# A nanobody against a NADAR domain protein

## The target and its site

The target is a NADAR domain-containing protein from the Patescibacteria group, and the sequence used may represent just one domain of it.

Target sequence: MNNQIGFYEGDFYSLSNFSAHEVVIEGVTYATAEHAYQVLKFSDSAQREKIKGAASAWLAREFGQSKKGRVENFDKIAVIKEIMRAKLLQHEDVRAALIKTGDSIILKNHPGDDGFWGCGADGTGQNVMGKIWMELRNEVAGKI

The binder was a nanobody (VHH) of 112 residues, with three complementarity-determining loops, CDR1 to CDR3, on a supporting framework.

Starting design: EVQLVESGGGLVQAGGSLRLSCVASGISFSSDALAWYRQPPGNERDWVATIGRLVTAPADSVKGRFTVSRDNAKNTLYLQMNSLEPEDTATYYCWDSDHKIWGQGTLVTVSS

The two are predicted to dock like this:
């Protein structure tokens, strides 16, 4: 039996940063986890407001490609993990979905993925985001 | 030697309050993600509350009653427990997610 679950489509899409789950970080509400991630890349207040107000997670990501006004030495893995933890702790349906994955390997299986955050087109990517979900799954199940 | 040591547990009447402390030695909590877990007698360990780098949240079952906080100058994590119920009876454990270290636990017994 193949114990793998890809979360980009289907019943596990709530694990995607693009799902319509608000996250509250340091008292600020973001429309999606993607908005939060892209905002936190920047120190410039105008850029942060532009991203925060983006009409979609896709637009937030697009606005987040700017190289101007970025935080120095941005620890993207630590930041994305804390945003994912916030989402998990703030949404019962996300917790339920994560626990439902059981002991399966969790994959970020987006077709356009470059292989760092997800598994890549050929499935050999680092799957960092899937690994973070598996760590967080253990935390909320008490299996640490 | 690296240790997390919980204290503040004991016997309390339903409706009462307790404050648990967890003091680290041999490491600094700094900006670590820290959490409280509890294990009721004969049951699995449950998550209680987390204070992370960017977010602080209690589990739904204790929301509004328990508050997690930290004092980095004292290298201490706290759990303020109010409106205690018999179902809160458990051994409470401190966890440092970054260093992956458990405390030894402190027993809380809530009598009706």
């Amino acid at each position: 039996m193949n114990n793998q679950i890809g979360f980009y489509e289907g019943d596990f899409y709530s694990l995607s940063n693009f799902s319509a789950h608000e996250v509250v970080i340091e008292g600020v509400t973001y429309a999606t986890a993607e908005h939060a991630y892209q905002v936190l890349k920047f120190s410039d207040s105008a850029q942060r407001e532009k991203i925060k107000g983006a009409a979609s997670a896709w637009l937030a990501r697009e606005f987040g490609q700017s190289k101007k006004g970025r935080v120095e030495n941005f620890d993207k893995i630590a930041v994305i993990k804390e945003i994912m933890r916030a989402k998990l702790l703030q949404h019962e349906d996300v917790r339920a979905a994560l626990i439902k994955t059981g002991d399966s390997i969790i994959l970020k299986n987006h077709p356009g993925d470059d292989g760092f955050w997800g598994c890549g087109a050929d499935g050999t990517g680092q799957n960092v985001m899937g690994k973070i979900w598996m760590e967080l799954r253990n935390e909320v199940a008490g299996k640490i | 030697e690296v240790q997390l040591v919980e204290s503040g547990g004991g016997l309390v009447q339903a409706g009462g309050s307790l404050r648990l402390s967890c003091v680290a030695s041999g490491i600094s909590f700094s900006s670590d993600a820290l959490a409280w877990y509890r294990q009721p007698p004969g049951n699995e360990r449950d998550w209680v509350a987390t204070i992370g780098r960017l977010v602080t949240a209690p589990a739904d079952s204790v929301k509004g009653r328990f508050t997690v906080s930290r004092d980095n100058a004292k290298n201490t994590l706290y759990l303020q427990m109010n409106s205690l119920e018999p179902e809160d009876t458990a051994t409470y454990y401190c966890w440092d997610s970054d260093h992956k270290i458990w405390g030894q636990g402190t027993l809380v017994t809530v009598s009706s």

The site is mostly helical, taking in target residues between Val79 and Arg95 and from Glu139 to Ala141. Strand and loop residues around Ile25, the helical Leu40 and a loop ending at Ile144 complete it. Numbering is sequential along each chain and follows no antibody scheme.

All structures and binding outcomes here were estimated by computation, and none was measured. In each round a script made one substitution in the parent, the best binder up to that point. The starting design had no reliably modelled position on the target.

## The three CDRs and the target surface

In round 1, the model output for Ala33Thr was improved binding to the target. Where the parent had lacked a dependable pose, the variant placed Thr33, in CDR1, lightly against the target's Glu82 and Arg85. Threonine adds a hydroxyl and a methyl group, which could suit these long, charged side chains, but such faint contact explained little of the gain. Thr33 was carried forward.

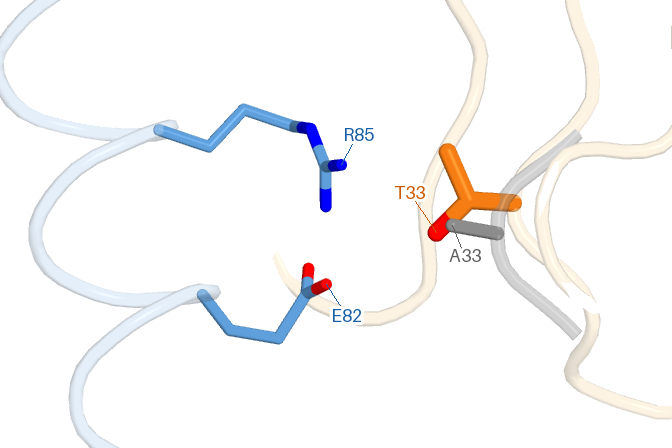
Ala33Thr beside the target's Glu82 and Arg85, with the old side chain in gray, the new one in orange and target residues in blue. In every panel, a dashed line is a polar contact in that particular model; only those that persist from model to model count as bonds in the text.

Round 2 brought Leu54Asn, and predicted binding moved sharply upward. Leu54, in CDR2, had rested against the target's Ile25, Glu26 and Glu82, whereas Asn54 only grazed Glu26. A smaller, polar side chain therefore did better while touching less, a result the contacts did not account for. The Asn54 form became the parent.

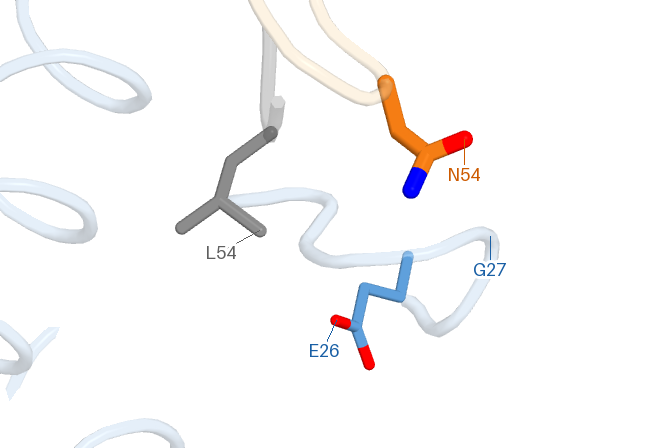
Leu54Asn with the target's Glu26 and Gly27, the old binder superimposed on the new pose.

Against the target, the Ser97Asn form of round 3 was predicted to perform far worse than the parent. Ser97, in CDR3, had brushed the target's Arg85 and Glu139. With asparagine there, the binder could no longer be placed with confidence, so there were no new contacts to interpret. The larger amide may have been hard to accommodate, and serine stayed.

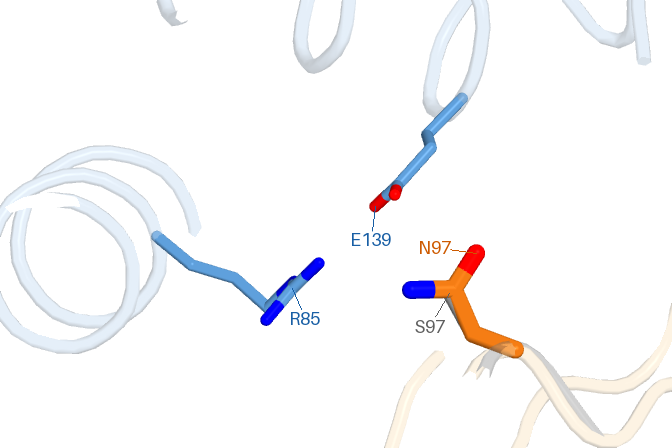
Ser97Asn with the target's Arg85 and Glu139, the variant superimposed on the earlier design's pose.

## Binder position 54 and the target around Ile25

Round 4 assessed Asn54Phe, and in the model the binder outperformed the parent by a wide margin. In place of asparagine's glancing contact with Glu26, the phenyl ring packed against the target's Ile25, Leu40, Glu82 and Ile83. The neighboring binder residue Val55 also shifted, leaving the target's Gln90 and meeting Arg85.

Three of the ring's four partners were aliphatic, and even glutamate offers a short hydrocarbon stem. Covering this patch with a broad, nonpolar ring probably drove the gain. Phe54 was carried forward.

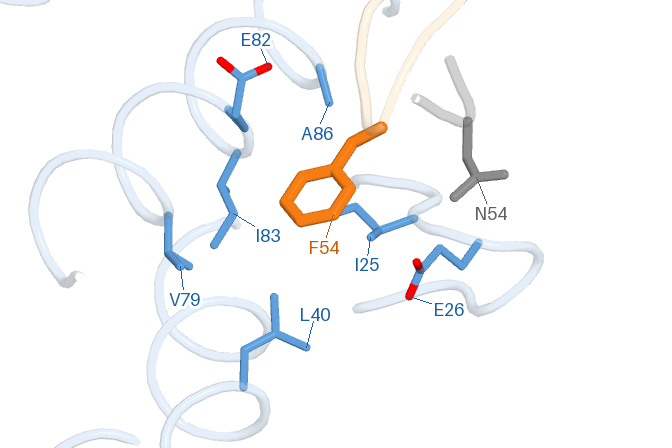
Asn54Phe among the target's Ile25, Leu40, Glu82 and Ile83, the old binder superimposed on the new pose.

For Phe54Asp, in round 5, the model reported severely impaired binding. The ring's packing disappeared and the binder adopted a different pose, in which Asp54 made a backbone hydrogen bond with the target's Glu135 but also lay close to its negative charge. A short carboxylate is costly to bury among hydrocarbons, which may be why the earlier arrangement was lost. The parent kept Phe54.

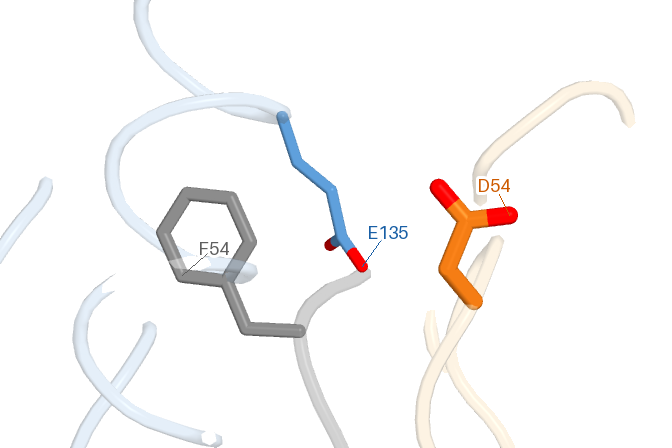
Phe54Asp with the target's Glu135, the old binder superimposed on the new pose.

With Phe54His in round 6, the direction of predicted binding was steeply downward. His54 lay against the target's Ile25 and Glu26 but missed Leu40, Glu82 and Ile83, and the binder's Val55 slipped from Arg85 back to Gln90. Histidine is aromatic too, but its ring is smaller and much more polar, so aromatic character alone appeared insufficient. The substitution was dropped.

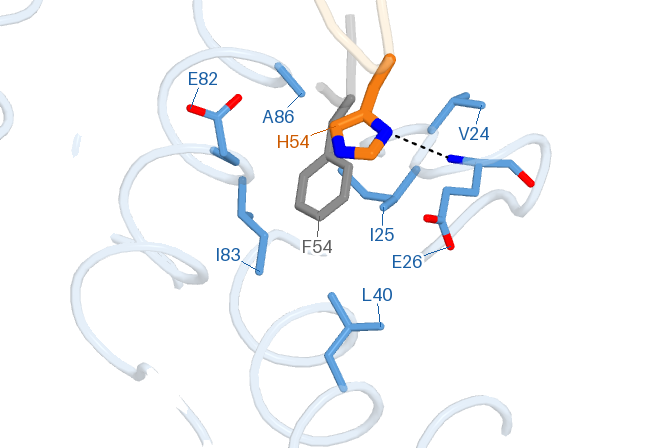
Phe54His with the target's Ile25, Glu26, Leu40, Glu82 and Ile83.

## The binder's loops along the target helices

In round 7, the Ser97Tyr form was expected to fare much worse against the target than the parent. Tyr97 packed against the target's Glu139, where serine had only skimmed Glu139 and Arg85. Firmer contact at one residue thus did not mean a better design. Since both asparagine and tyrosine are larger than serine, limited room was a plausible common cause, and Ser97 remained.

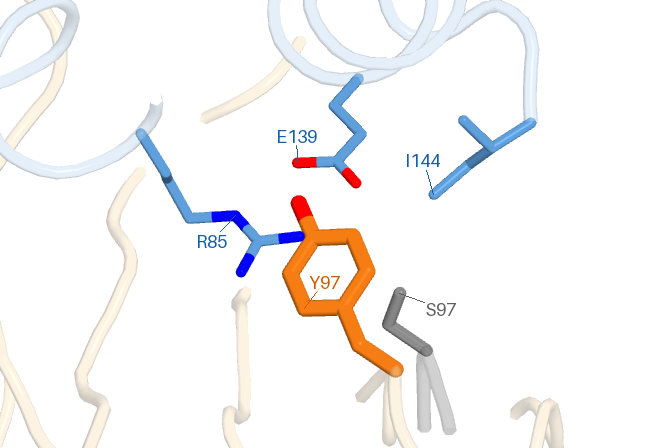
Ser97Tyr near the target's Arg85, Glu139 and Ile144.

Val55His was assessed in round 8, and the modelled binder fell far short of the parent. Val55, in CDR2, had sat against the target's Arg85, Ala86 and Leu89, which lie together on about one turn of helix. His55 kept Leu89 and reached Gln90 but lost the other two. A compact, branched hydrocarbon seemed to fit this shallow surface better than a polar ring, and valine was retained.

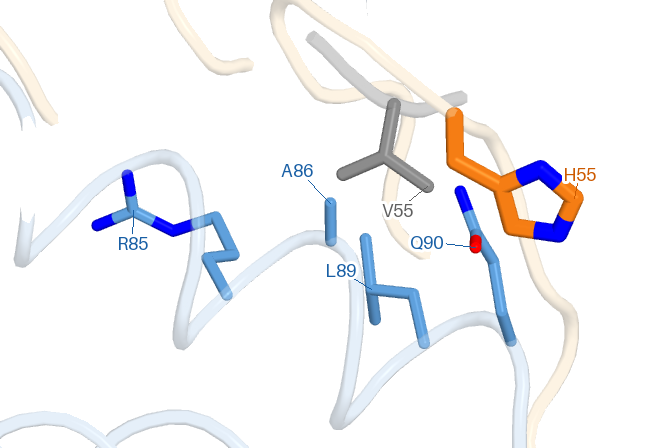
Val55His with the target's Arg85, Ala86, Leu89 and Gln90.

Round 9 tried Phe54Ala, for which the computed result was greatly weakened binding. Of the ring's target partners, the alanine methyl kept only Ile25. The binder's Val55 again exchanged Arg85 for Gln90, and its framework Asp60 came against the target's Glu92. Alanine removes bulk without adding charge or polarity, so this result supported the idea that the ring's packing mattered in itself. Phe54 stayed.

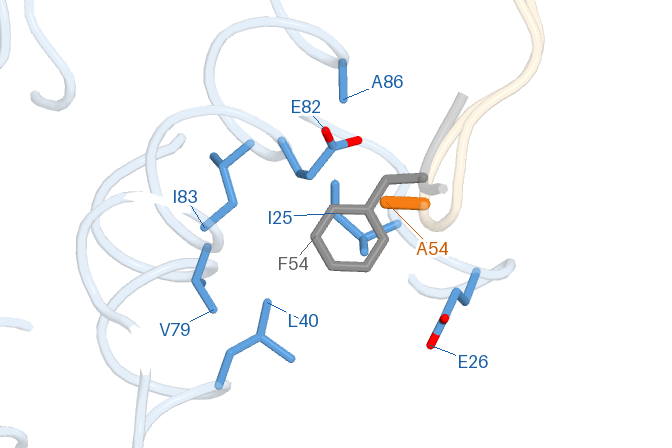
Phe54Ala with the target's Ile25, Leu40, Glu82 and Ile83.

Round 10 made the reversion Thr33Ala, and predicted binding moved neither up nor down to any clear degree. In this parent Thr33 packed against the target's Arg85, while Ala33 merely brushed Arg85 and Glu82. Elsewhere, the binder's Lys100 gained a salt bridge with the target's Glu135, and its Asp98 approached the like-charged Glu82.

These changes may have offset one another, or threonine may have mattered less once Phe54 was present. Either way, the benefit seen in round 1 depended on its context. With no advantage to the variant, the parent kept Thr33.

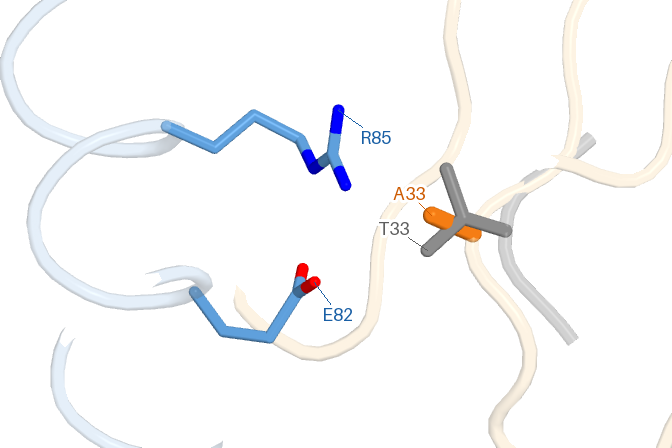
Thr33Ala beside the target's Glu82 and Arg85.

The Arg53Leu form of round 11 performed far below the parent in the prediction. Both side chains at this CDR2 position packed against the target's Glu82, so the contacts did not distinguish them. Leucine did remove a positive charge next to an acidic residue, which could explain the loss, although Arg53 had shown no salt bridge. Arginine was kept.

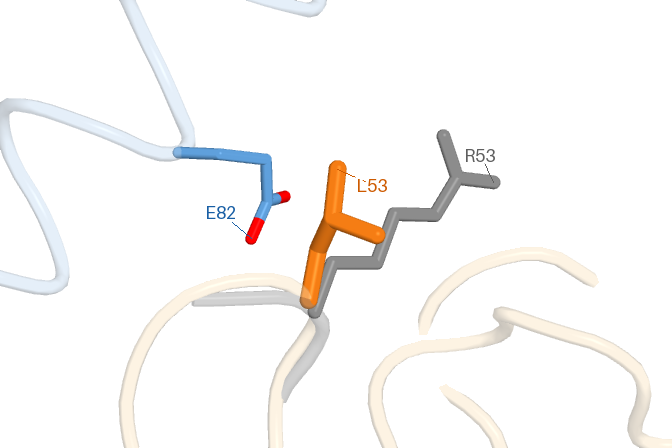
Arg53Leu beside the target's Glu82.

Round 12 examined Val55Met, and the binder was predicted to underperform the parent badly. Met55 preserved valine's contacts with the target's Ala86 and Leu89, but gave up Arg85 and extended to Gln90. Methionine is nonpolar, so polarity could not explain both results at this position. Like histidine, it is longer than valine and lacks its beta branch, which pointed to shape. Val55 remained.

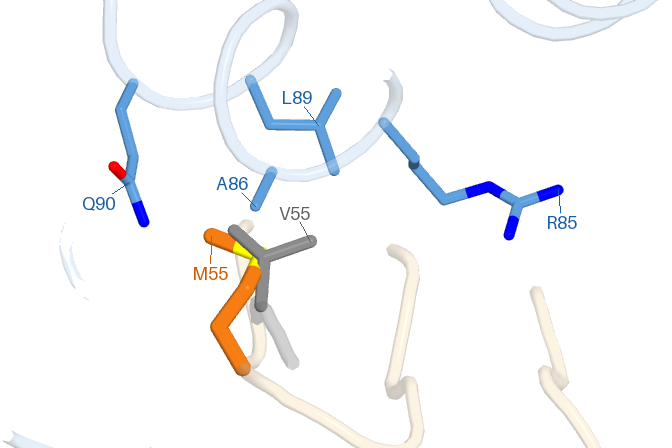
Val55Met with the target's Arg85, Ala86, Leu89 and Gln90.

## CDR2 from Ile25 to Leu89 of the target

In round 13, the model indicated that Gly52Ala improved binding. Gly52 had made no consistent contact with the target, while Ala52 just reached its Glu82 and Arg85. The added methyl may have filled a small gap. Alanine also restricts the backbone more than glycine does, and could have steadied the loop carrying Arg53, Phe54 and Val55. Ala52 joined the parent.

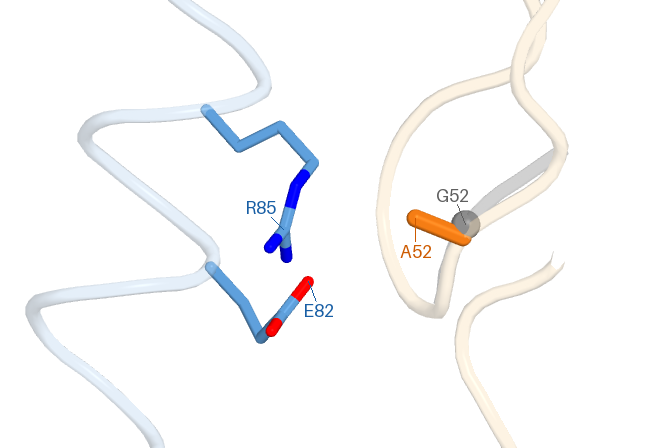
Gly52Ala beside the target's Glu82 and Arg85.

Ala57Leu, in round 14, sent predicted binding well downward. Alanine and leucine both packed against the target's Leu89, so the extra bulk brought no new partner. The contacts showed no direct cause, though a larger side chain might crowd surfaces that already met closely. The parent retained Ala57.

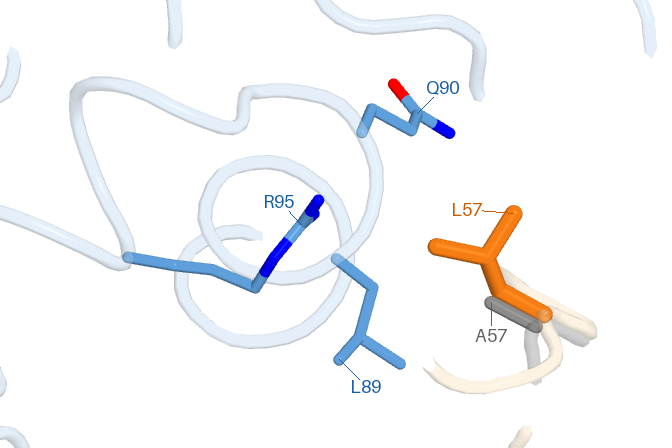
Ala57Leu near the target's Leu89, Gln90 and Arg95.

In round 15, the Phe54Leu form was computed to do far worse against the target than the parent. Phe54 by then contacted the target's Ile25, Glu26, Leu40, Glu82 and Ile83. Leu54 held Ile25, Glu26 and Glu82, as it had before round 2, but reached neither Leu40 nor Ile83. Hydrophobicity alone was apparently not enough without the ring's reach, and Phe54 was kept.

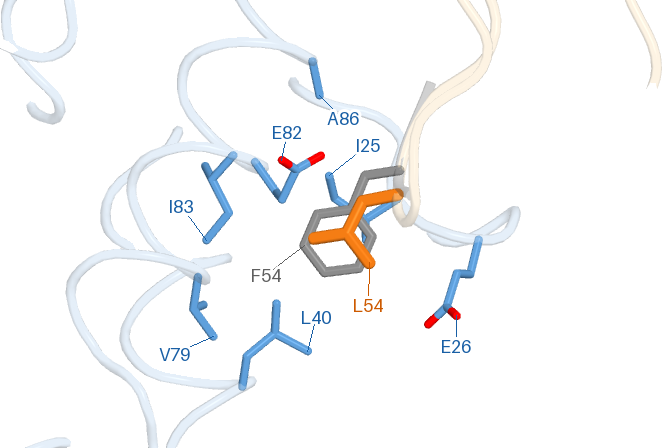
Phe54Leu with the target's Ile25, Glu26, Leu40, Glu82 and Ile83.

## The whole interface

The best design overall was the one from round 13, which differed from the start by Ala33Thr + Gly52Ala + Leu54Phe. It had a confidently modelled interface and was predicted to bind far better than the starting design.

Final design: EVQLVESGGGLVQAGGSLRLSCVASGISFSSDTLAWYRQPPGNERDWVATIARFVTAPADSVKGRFTVSRDNAKNTLYLQMNSLEPEDTATYYCWDSDHKIWGQGTLVTVSS

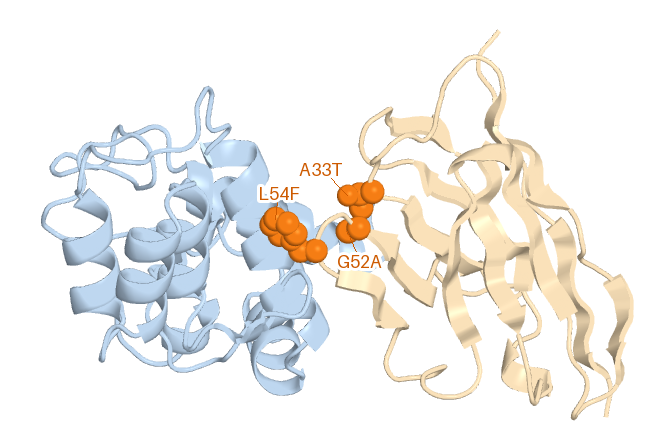
The whole final complex, with the target in pale blue, the binder in pale orange and the side chains that differ from the start as orange spheres.

Much of the interface came from binder residues that were never varied, so their individual contributions remained untested. Thr50 and the framework's Trp47 packed against the target's Leu89, with Trp47 also meeting Val140. The binder's Tyr37 hydrogen-bonded to the backbone of the target's Glu139 and lay against Glu139, Gly142 and Ile144. That same Ile144 was covered by the binder's Trp95 and Trp102, and its backbone formed a hydrogen bond with the binder's Arg45. The binder's Asp60 made a salt bridge with the target's Arg95, while sitting near the like-charged Glu92.

## What this target wants from a binder

The predictions favor an interface centered on CDR2, with framework aromatics covering the target's Leu89, Val140 and Ile144. At binder position 54 they favor a large, nonpolar ring: phenylalanine was the only residue tried that reached the target's Leu40 and Ile83. Around it, they favor arginine at 53 beside the target's Glu82, compact valine at 55 against Arg85, Ala86 and Leu89, and alanine at both 52 and 57. Binder position 97 did best with small serine, while 33 accepted threonine or alanine once Phe54 was in place.

The predictions argue against smaller, polar or acidic replacements for the binder's Phe54, against trading Arg53 for leucine, and against added bulk at 55, 57 or 97. In these models, a large side chain paid off where it covered the target's nonpolar patch, while the neighboring helix was better matched by small, closely fitting ones.